# Tuning a minibinder against a universal stress protein

The target is a universal stress protein from Methylocystis.

Target sequence: MLGKILLPVDLTQPEMTKLAIDQAKELASAFNCDFRLVNVQSLIPISFFDYVPQDFDSRIRQGLEEEIAAIAQEIGCGPDRISTKVLFGPVYHKLLEEAETWGADLILLCSHKPGMDRFLIGSTADAIVQHAKCSVWVVRAAR

Starting binder sequence: HLIRRLYINVRFESGEIHELILPVSDMTNAEIDALIERLYRFFARIAGGGPFEFVPRLVERPAAQ

The predicted pose of the binder on its target:
């Protein structure tokens, strides 16, 4: 069974978010699975935040956490089946690390057309497929 | 001692594509067949009786040293 599904979401891409929500709803209705929604913020170099005290502006983090919590609520599969997390750093590295730490059985990647995301999910998807030890499922939207 | 991956490619009439990469080295052939059947039924339900492509491919290779 699919078990624990890691689901990255890009908070700047509403069409990708809609695809992820729709896939999560279908999977939740069809399988006994749990989700962890993650957003990885890669536009701020993580190296400075790792060595600086964790008094980084909590308003920014809280805002991101509220956005991803709203997405989790929209999936509607119950609070016991879904958790959320905001990560800072290189996208594929943080996703692989979280998959191992959380014990994901599957990484579910939802993608848009090329050119809408300069930090392309496609190249991140290739790195995830190459290095993941768990299952990987890639969904690409219709044109 | 074989590394086994199951690849499943799915395409709906809408153009939506699913690519599944499943490590199945620890599964028997019967378990792999059951997984394929269950995934086929999942996608068939989503398609609502409409046509869709569903192409499973099992790839095996020797384990790295």
């Amino acid at each position: 069974m699919l078990g624990k599904i890691l689901l990255p979401v890009d908070l700047t891409q509403p069409e990708m978010t809609k695809l992820a929500i729709d896939q999560a709803k279908e999977l939740a209705s069809a399988f006994n699975c749990d989700f962890r929604l993650v957003n990885v913020q890669s536009l701020i170099p993580i190296s400075f935040f790792d060595y600086v005290p964790q008094d980084f502006d909590s308003r920014i983090r809280q805002g991101l956490e509220e956005e991803i919590a709203a997405i989790a609520q929209e999936i509607g599969c119950g609070p016991d089946r879904i958790s959320t997390k905001v990560l800072f750093g290189p996208v594929y590295h943080k996703l692989l690390e979280e998959a191992e730490t959380w014990g994901a059985d599957l990484i579910l990647l939802c993608s848009h057309k090329p050119g809408m995301d300069r930090f392309l999910i496609g190249s991140t998807a290739d790195a995830i497929v190459q290095h993941a030890k768990c299952s990987v499922w890639v969904v690409r939207a219709a044109r | 001692h074989l590394i086994r991956r199951l690849y499943i490619n799915v395409r709906f009439e809408s153009g939506e594509i699913h690519e599944l990469i499943l490590p199945v080295s620890d599964m028997t052939n019967a378990e792999i067949d059951a997984l394929i059947e269950r995934l086929y039924r999942f996608f068939a339900r989503i398609a609502g009786g409409g046509p869709f492509e569903f192409v499973p491919r099992l790839v095996e290779r020797p384990a790295a040293q």

Every structure here is a computed model, and every binding outcome is a prediction rather than a measurement.

## The binder's second strand and first helix

Q: What does I17->E + L35->W, in the binder's second strand and first helix respectively, do to the starting design?

A: It is predicted to strengthen binding. E17 keeps the backbone hydrogen bond to target R140 and adds a salt bridge to target K113. Where L35 had no steady contact, the larger W35 reaches target M1 and L2. Binder L22 and M27 also meet M1, while L39 leaves target W137. Charge pairing, extra nonpolar burial or both could explain the gain. This mutant becomes the best design so far.

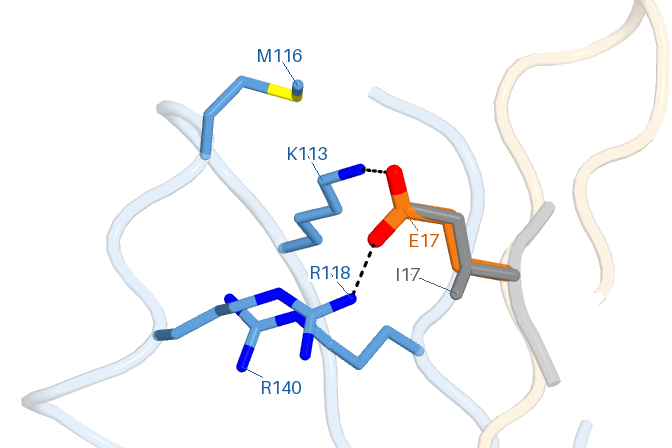
I17->E near target K113, M116, R118 and R140, with the old side chain gray, the new one orange and target residues blue. Only one of the repeated predictions is pictured each time, with dashes for its possible hydrogen bonds; some don't hold up in repeat predictions, and the text doesn't count them.

Q: How does that design respond to R5->A + F43->Y, in the first strand and the helix?

A: Predicted binding is greatly reduced, so neither mutation is kept. Binder position 5 only grazes the target before and after. Y43 rests against target W137 as F43 did and adds a hydrogen bond to it. Burying a hydroxyl may cost more than that bond returns, but the contacts do not clearly explain the loss.

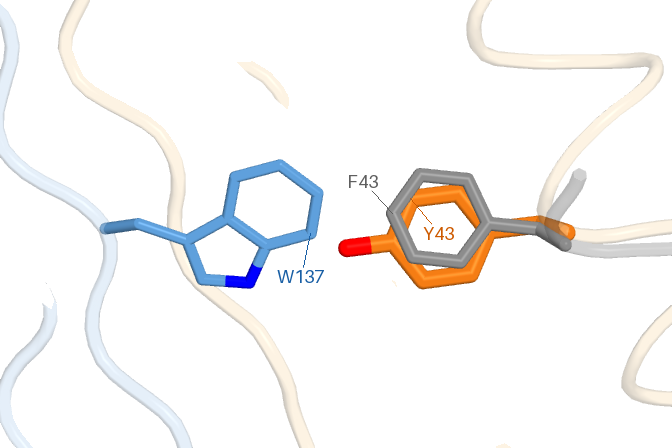
F43->Y beside target W137.

Q: What about the polar pair L22->T + I46->H, in the second strand and the helix?

A: The pair is predicted to weaken binding and is dropped. T22 trades leucine's contact with target M1 for a hydrogen bond to target S135. H46 stays against target E26 and now hydrogen bonds to it. Polar groups must shed water to pair up, which may be why extra hydrogen bonds bring no net benefit.

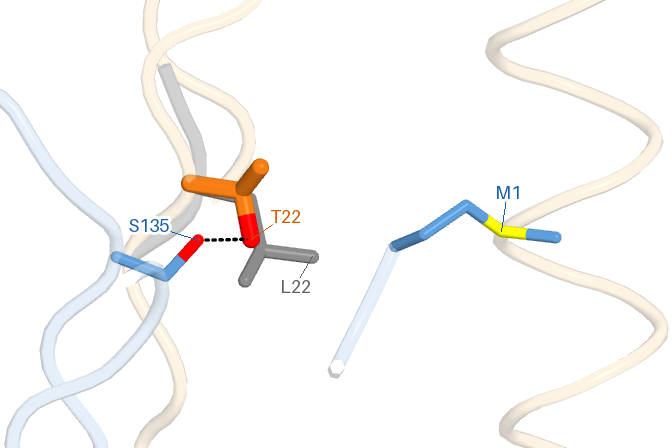
L22->T with target M1 and S135.

Q: What happens with E19->H + I21->L, midway along the second strand?

A: Predicted binding is reduced, and the best design so far stands. Both positions retain their backbone hydrogen bonds, to target V138 and V136 respectively. H19 lies against target R140, and binder W35 gains target F31, but L21 loses isoleucine's contact with target V129. Leucine's different branching, or the removal of a negative charge near R140, may be responsible.

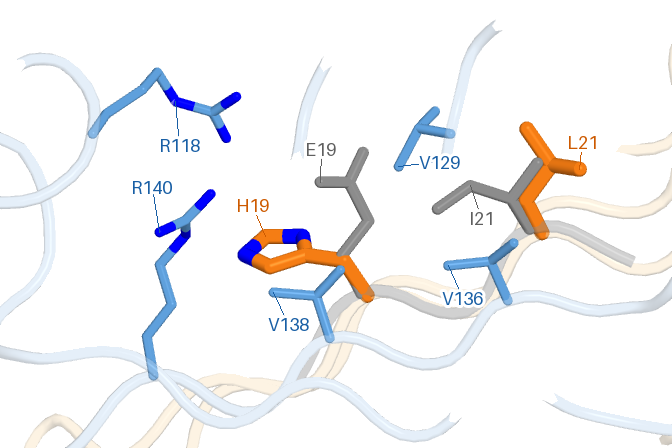
E19->H + I21->L among target R118, V129, V136, V138 and R140.

## Around target W137 and F31

Q: How does H18->F + R38->A, in the second strand and the helix, fare?

A: It is predicted to be highly damaging and is discarded. Binder H18 had hydrogen bonded to target W137 and touched V139, while binder R38 leaned on target F31. Phenylalanine cannot make that hydrogen bond, and alanine lacks arginine's reach. The mutant has no reliable modeled placement, so its new contacts are unknown.

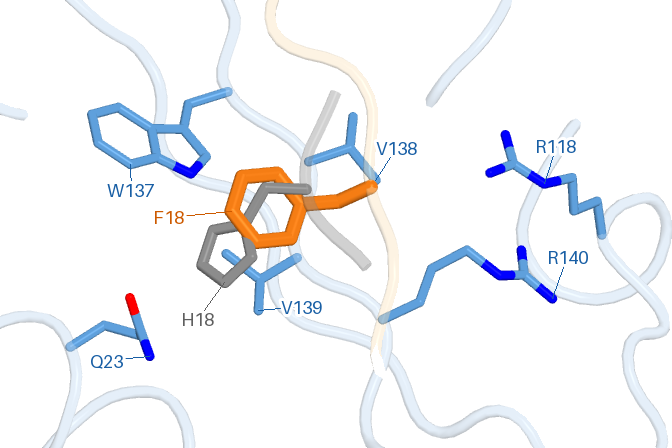
H18->F laid onto the earlier design's pose, with target Q23, R118, W137, V138, V139 and R140.

Q: What follows from E16->K + F42->L, a strand charge reversal and a smaller helix residue?

A: The mutant is predicted to weaken binding sharply and is set aside. F42 had spanned target E26, L27, A30, F31 and W137, whereas L42 reaches only F31 and W137. K16 merely brushes target V139, where E16 sat closely. Elsewhere, binder M27, W35 and R38 lose contacts while R5 and L39 gain them. An underfilled patch around position 42 is a plausible cause, though the charge reversal may contribute.

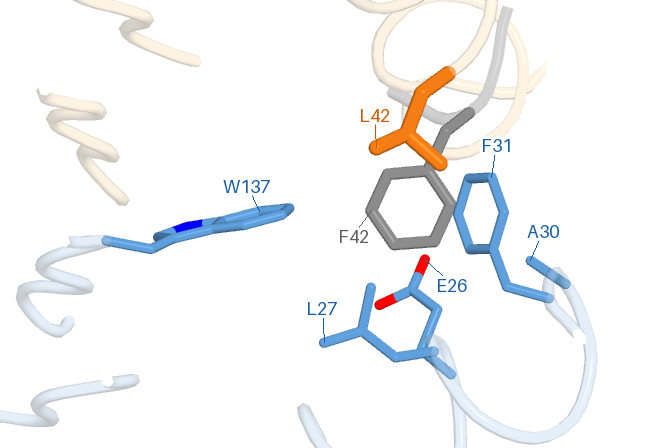
F42->L facing target E26, L27, A30, F31 and W137.

Q: What is the effect of G15->N + L39->E, at the start of the second strand and in the helix?

A: Predicted binding falls steeply, and neither mutation carries forward. No dependable complex emerges. Both original residues made only light contact, G15 with target K113 and A142, and L39 with target L2, F31 and W137. Those last neighbors are nonpolar, so a carboxylate is probably unwelcome there. Replacing glycine might also strain the backbone.

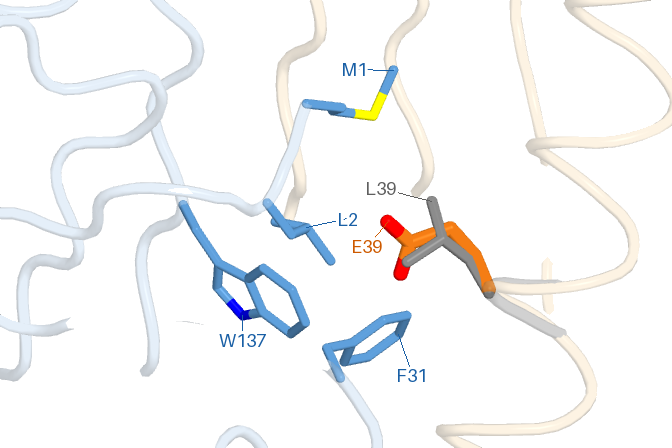
L39->E laid onto the earlier design's pose, near target M1, L2, F31 and W137.

Q: What if two helix side chains shrink, with F42->A + I46->T?

A: This is predicted to be very damaging, so both originals stay. The binder can no longer be placed with confidence. Alanine removes the ring that covered target L27, A30, F31 and W137, and threonine offers less surface than isoleucine did to target E26. The helix likely loses much of its grip.

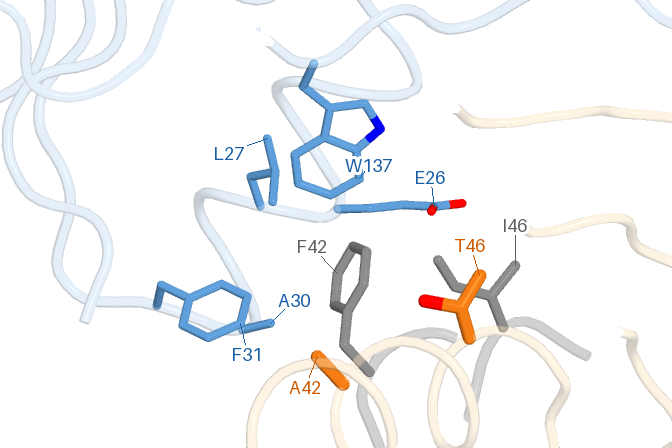
F42->A + I46->T with target E26, L27, A30, F31 and W137.

## The strand beside target R140 and the neighboring helix

Q: How does E17->I + H18->F, which restores the starting residue at position 17, compare?

A: Predicted binding is far weaker than for the best design so far, which is retained. The pose becomes uncertain. The mutations remove the groups behind the salt bridge to target K113 and the hydrogen bond to target W137. Since the starting design docks with I17, and both mutants containing F18 lose their placement, suspicion falls mainly on H18->F.

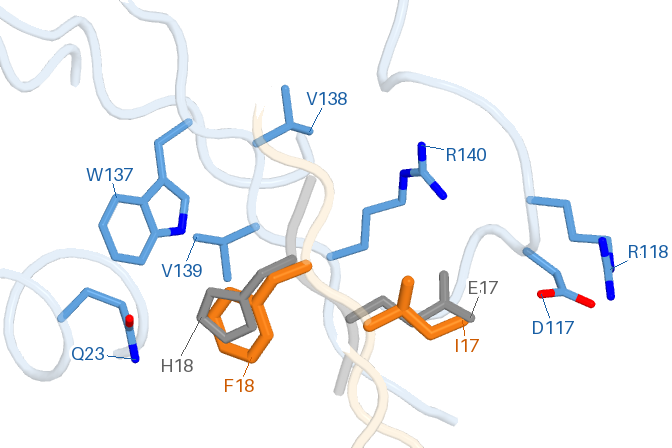
E17->I + H18->F with target Q23, D117, R118, W137, V138, V139 and R140.

Q: And E17->N + L22->A, toward opposite ends of the strand?

A: The pair is predicted to be tolerated, with too little change to be adopted. N17 loses the salt bridge to target K113 but keeps its backbone bond to target R140 and settles against that residue. A22 only skims target M1, and binder L39 regains target W137. Neither the salt bridge nor the leucine appears essential.

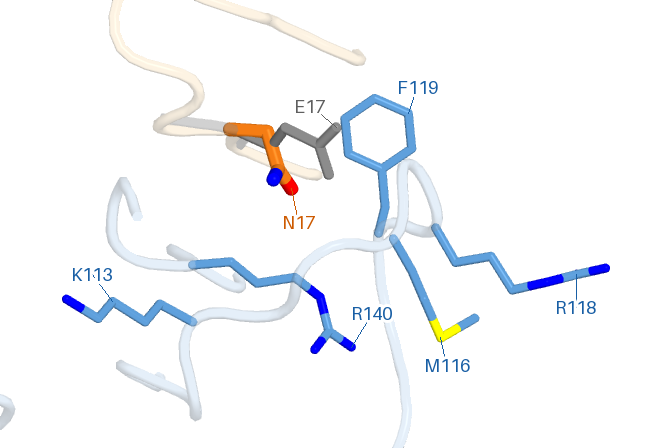
E17->N near target K113, M116, R118, F119 and R140.

Q: What comes of H18->A + R45->L, in the strand and the helix?

A: A large loss of binding is predicted, and the mutant is dropped. It has no trustworthy pose. Binder R45 had only glancing contact with target A30, whereas H18 engaged target W137 and V139. With both an aromatic and a small replacement now linked to large losses, histidine's polar ring looks important, although it is never changed alone.

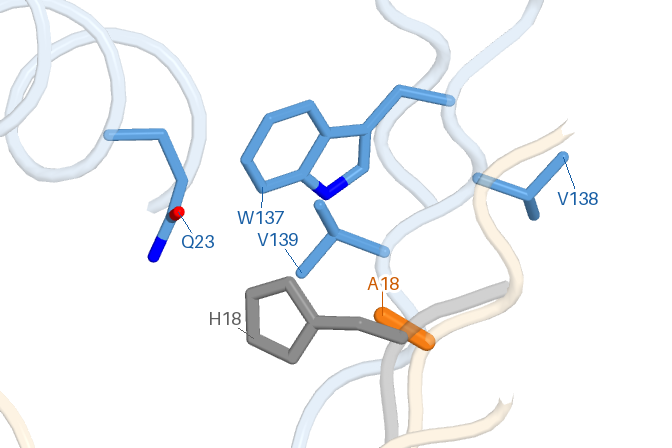
H18->A laid onto the earlier design's pose, with target Q23, W137, V138 and V139.

Q: How do the hydrophobic swaps L20->F + F42->M, in the strand and the helix, turn out?

A: They are predicted to weaken binding greatly and are not kept. F20 adds target L2 and L106 to leucine's contact with W137, and binder H18 also presses against W137. M42, however, holds only target A30 and W137, giving up E26, L27 and F31. A flexible chain may be a poor substitute for the flat ring, or F20 may crowd the interface.

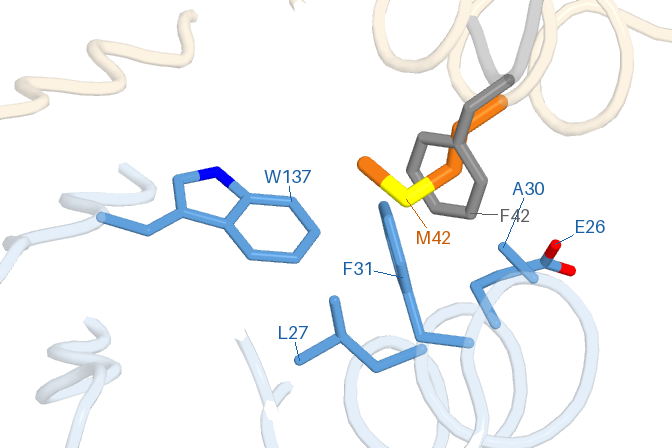
F42->M opposite target E26, L27, A30, F31 and W137.

Q: What does E19->I + F42->E do by moving a negative charge from strand to helix?

A: Predicted binding is severely reduced, so the mutant is discarded. The binder adopts a different pose. I19 meets target L11 and T12 instead of pairing with V138, while E42 touches target F49 and D50 and hydrogen bonds to the backbone of D50 and Y51. The largely nonpolar patch that held F42 probably cannot accommodate a charge.

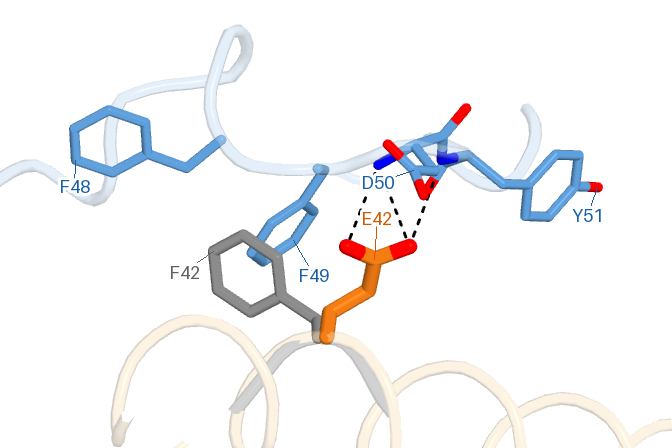
F42->E with the old binder laid onto the new pose, beside target F48, F49, D50 and Y51.

Q: Where does E17->R + R45->Y, again in strand and helix, lead?

A: It is predicted to be damaging and is left behind. R17 keeps the backbone bond to target R140 and lies alongside it, but the salt bridge to target K113 is gone. Binder position 45 stays peripheral, brushing target E26 instead of A30. Because neutral N17 was tolerated, repulsion from K113 and R140 seems likelier than the missing bridge alone, though Y45 could also matter.

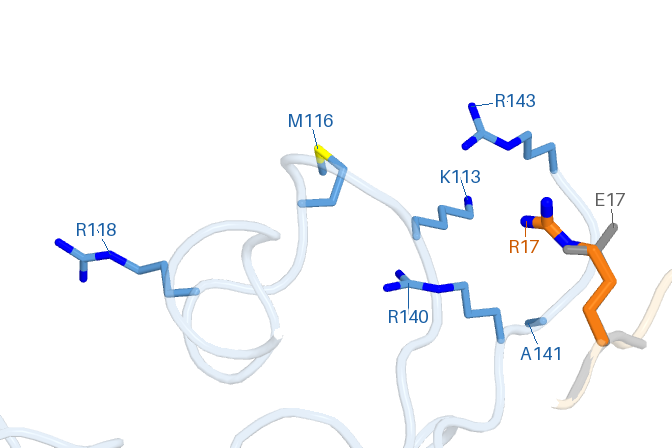
E17->R among target K113, M116, R118, R140, A141 and R143.

## Along the target strand from K133 to R140

Q: What happens when E19->A + L20->V shortens adjacent strand side chains?

A: Predicted binding is reduced, and the best design so far holds. A19 still makes the backbone bond to target V138, V20 still touches target W137, and binder L39 picks up W137 too. These contacts leave the decline unexplained, though a looser fit or less charge attraction to target R140 is possible.

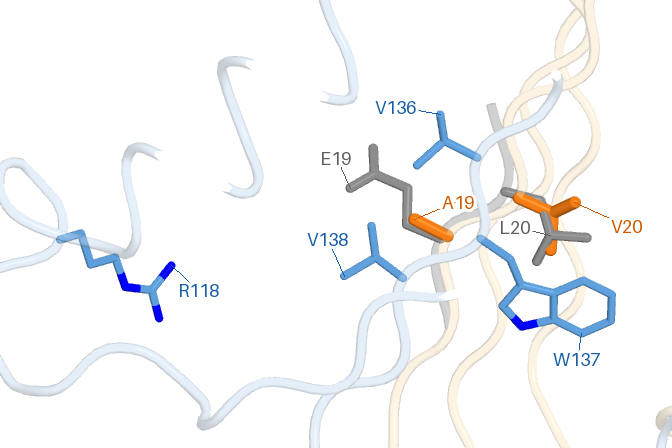
E19->A + L20->V with target R118, V136, W137 and V138.

Q: What about P23->N + A64->P, at the strand's end and in the binder's tail?

A: This mutant is predicted to be advantageous and becomes the best design so far. P23 simply rested against target C134 and S135. N23 hydrogen bonds to the backbone of target K133 and uses its own backbone to bond with S135, while binder W35 gains target F31. Proline lacks a backbone NH, so replacing it may extend the strand pairing. Position 64 has no steady target contact either way, though an indirect contribution cannot be excluded.

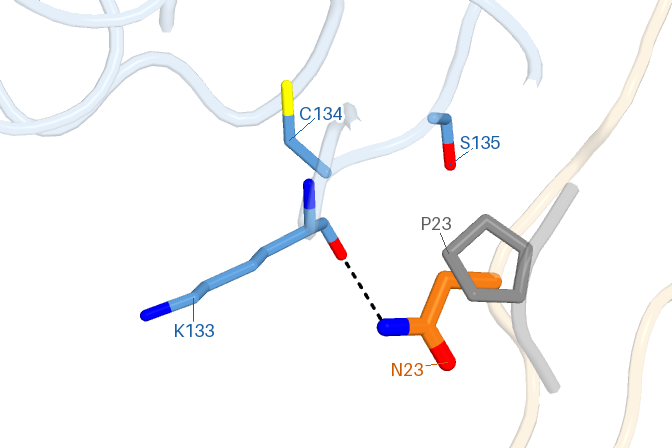
P23->N beside target K133, C134 and S135.

Q: On this new background, what does E17->Y + F43->L do in the strand and helix?

A: Predicted binding is essentially unchanged, and the mutations are not adopted. Y17 exchanges the salt bridge to target K113 for close contact with target R140, keeping the backbone bond. L43 hardly reaches target W137, which F43 touched directly, but binder H18 now nestles against it. Both positions seem to allow some variety, unless opposing effects cancel.

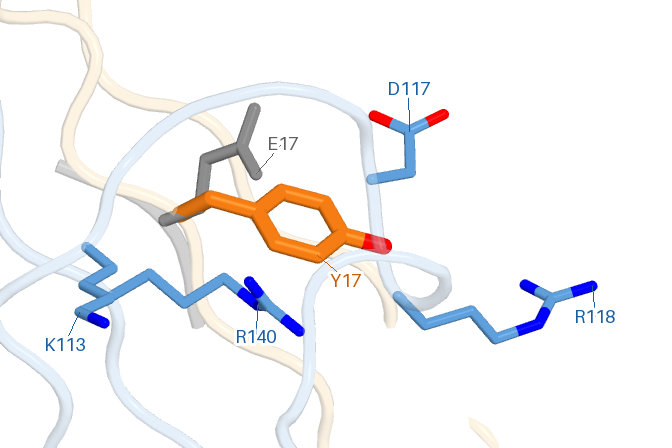
E17->Y near target K113, D117, R118 and R140.

## The whole interface

The overall best design carries I17->E + P23->N + L35->W + A64->P. Its modeled interface is confident, and its predicted binding is greatly improved over the start.

Final binder sequence: HLIRRLYINVRFESGEEHELILNVSDMTNAEIDAWIERLYRFFARIAGGGPFEFVPRLVERPAPQ

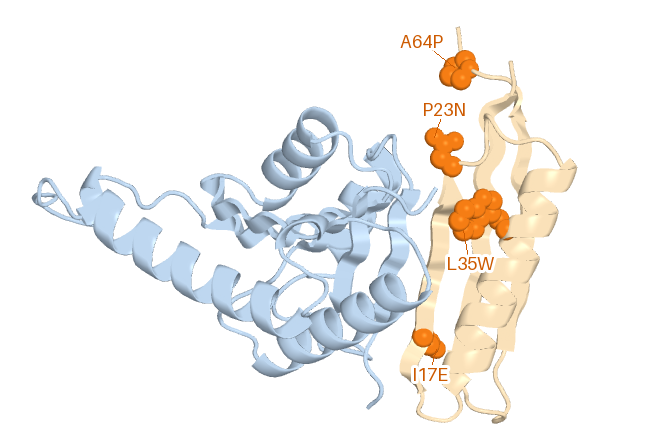
The final complex, with the target pale blue, the binder pale orange and side chains that differ from the start as orange spheres.

Because mutations come in pairs, preferences at single positions are inferences. The predictions favor a binder strand whose backbone at positions 17, 19 and 21 pairs with target R140, V138 and V136, extended by N23 toward target K133 and S135. Along it they favor H18 hydrogen bonding to target W137, acidic E19 near target R140, and aliphatic L20 and I21. Position 17 accepts acidic or neutral residues.

On the binder's helix, the predictions favor aromatic F42 across target L27, A30, F31 and W137, supported by bulky W35 near target M1 and L2 and by nonpolar residues at 39, 43 and 46. They argue against replacing H18 or F42, placing positive charge at 17, putting acids at 39 or 42, and trading nonpolar helix contacts for side-chain hydrogen bonds.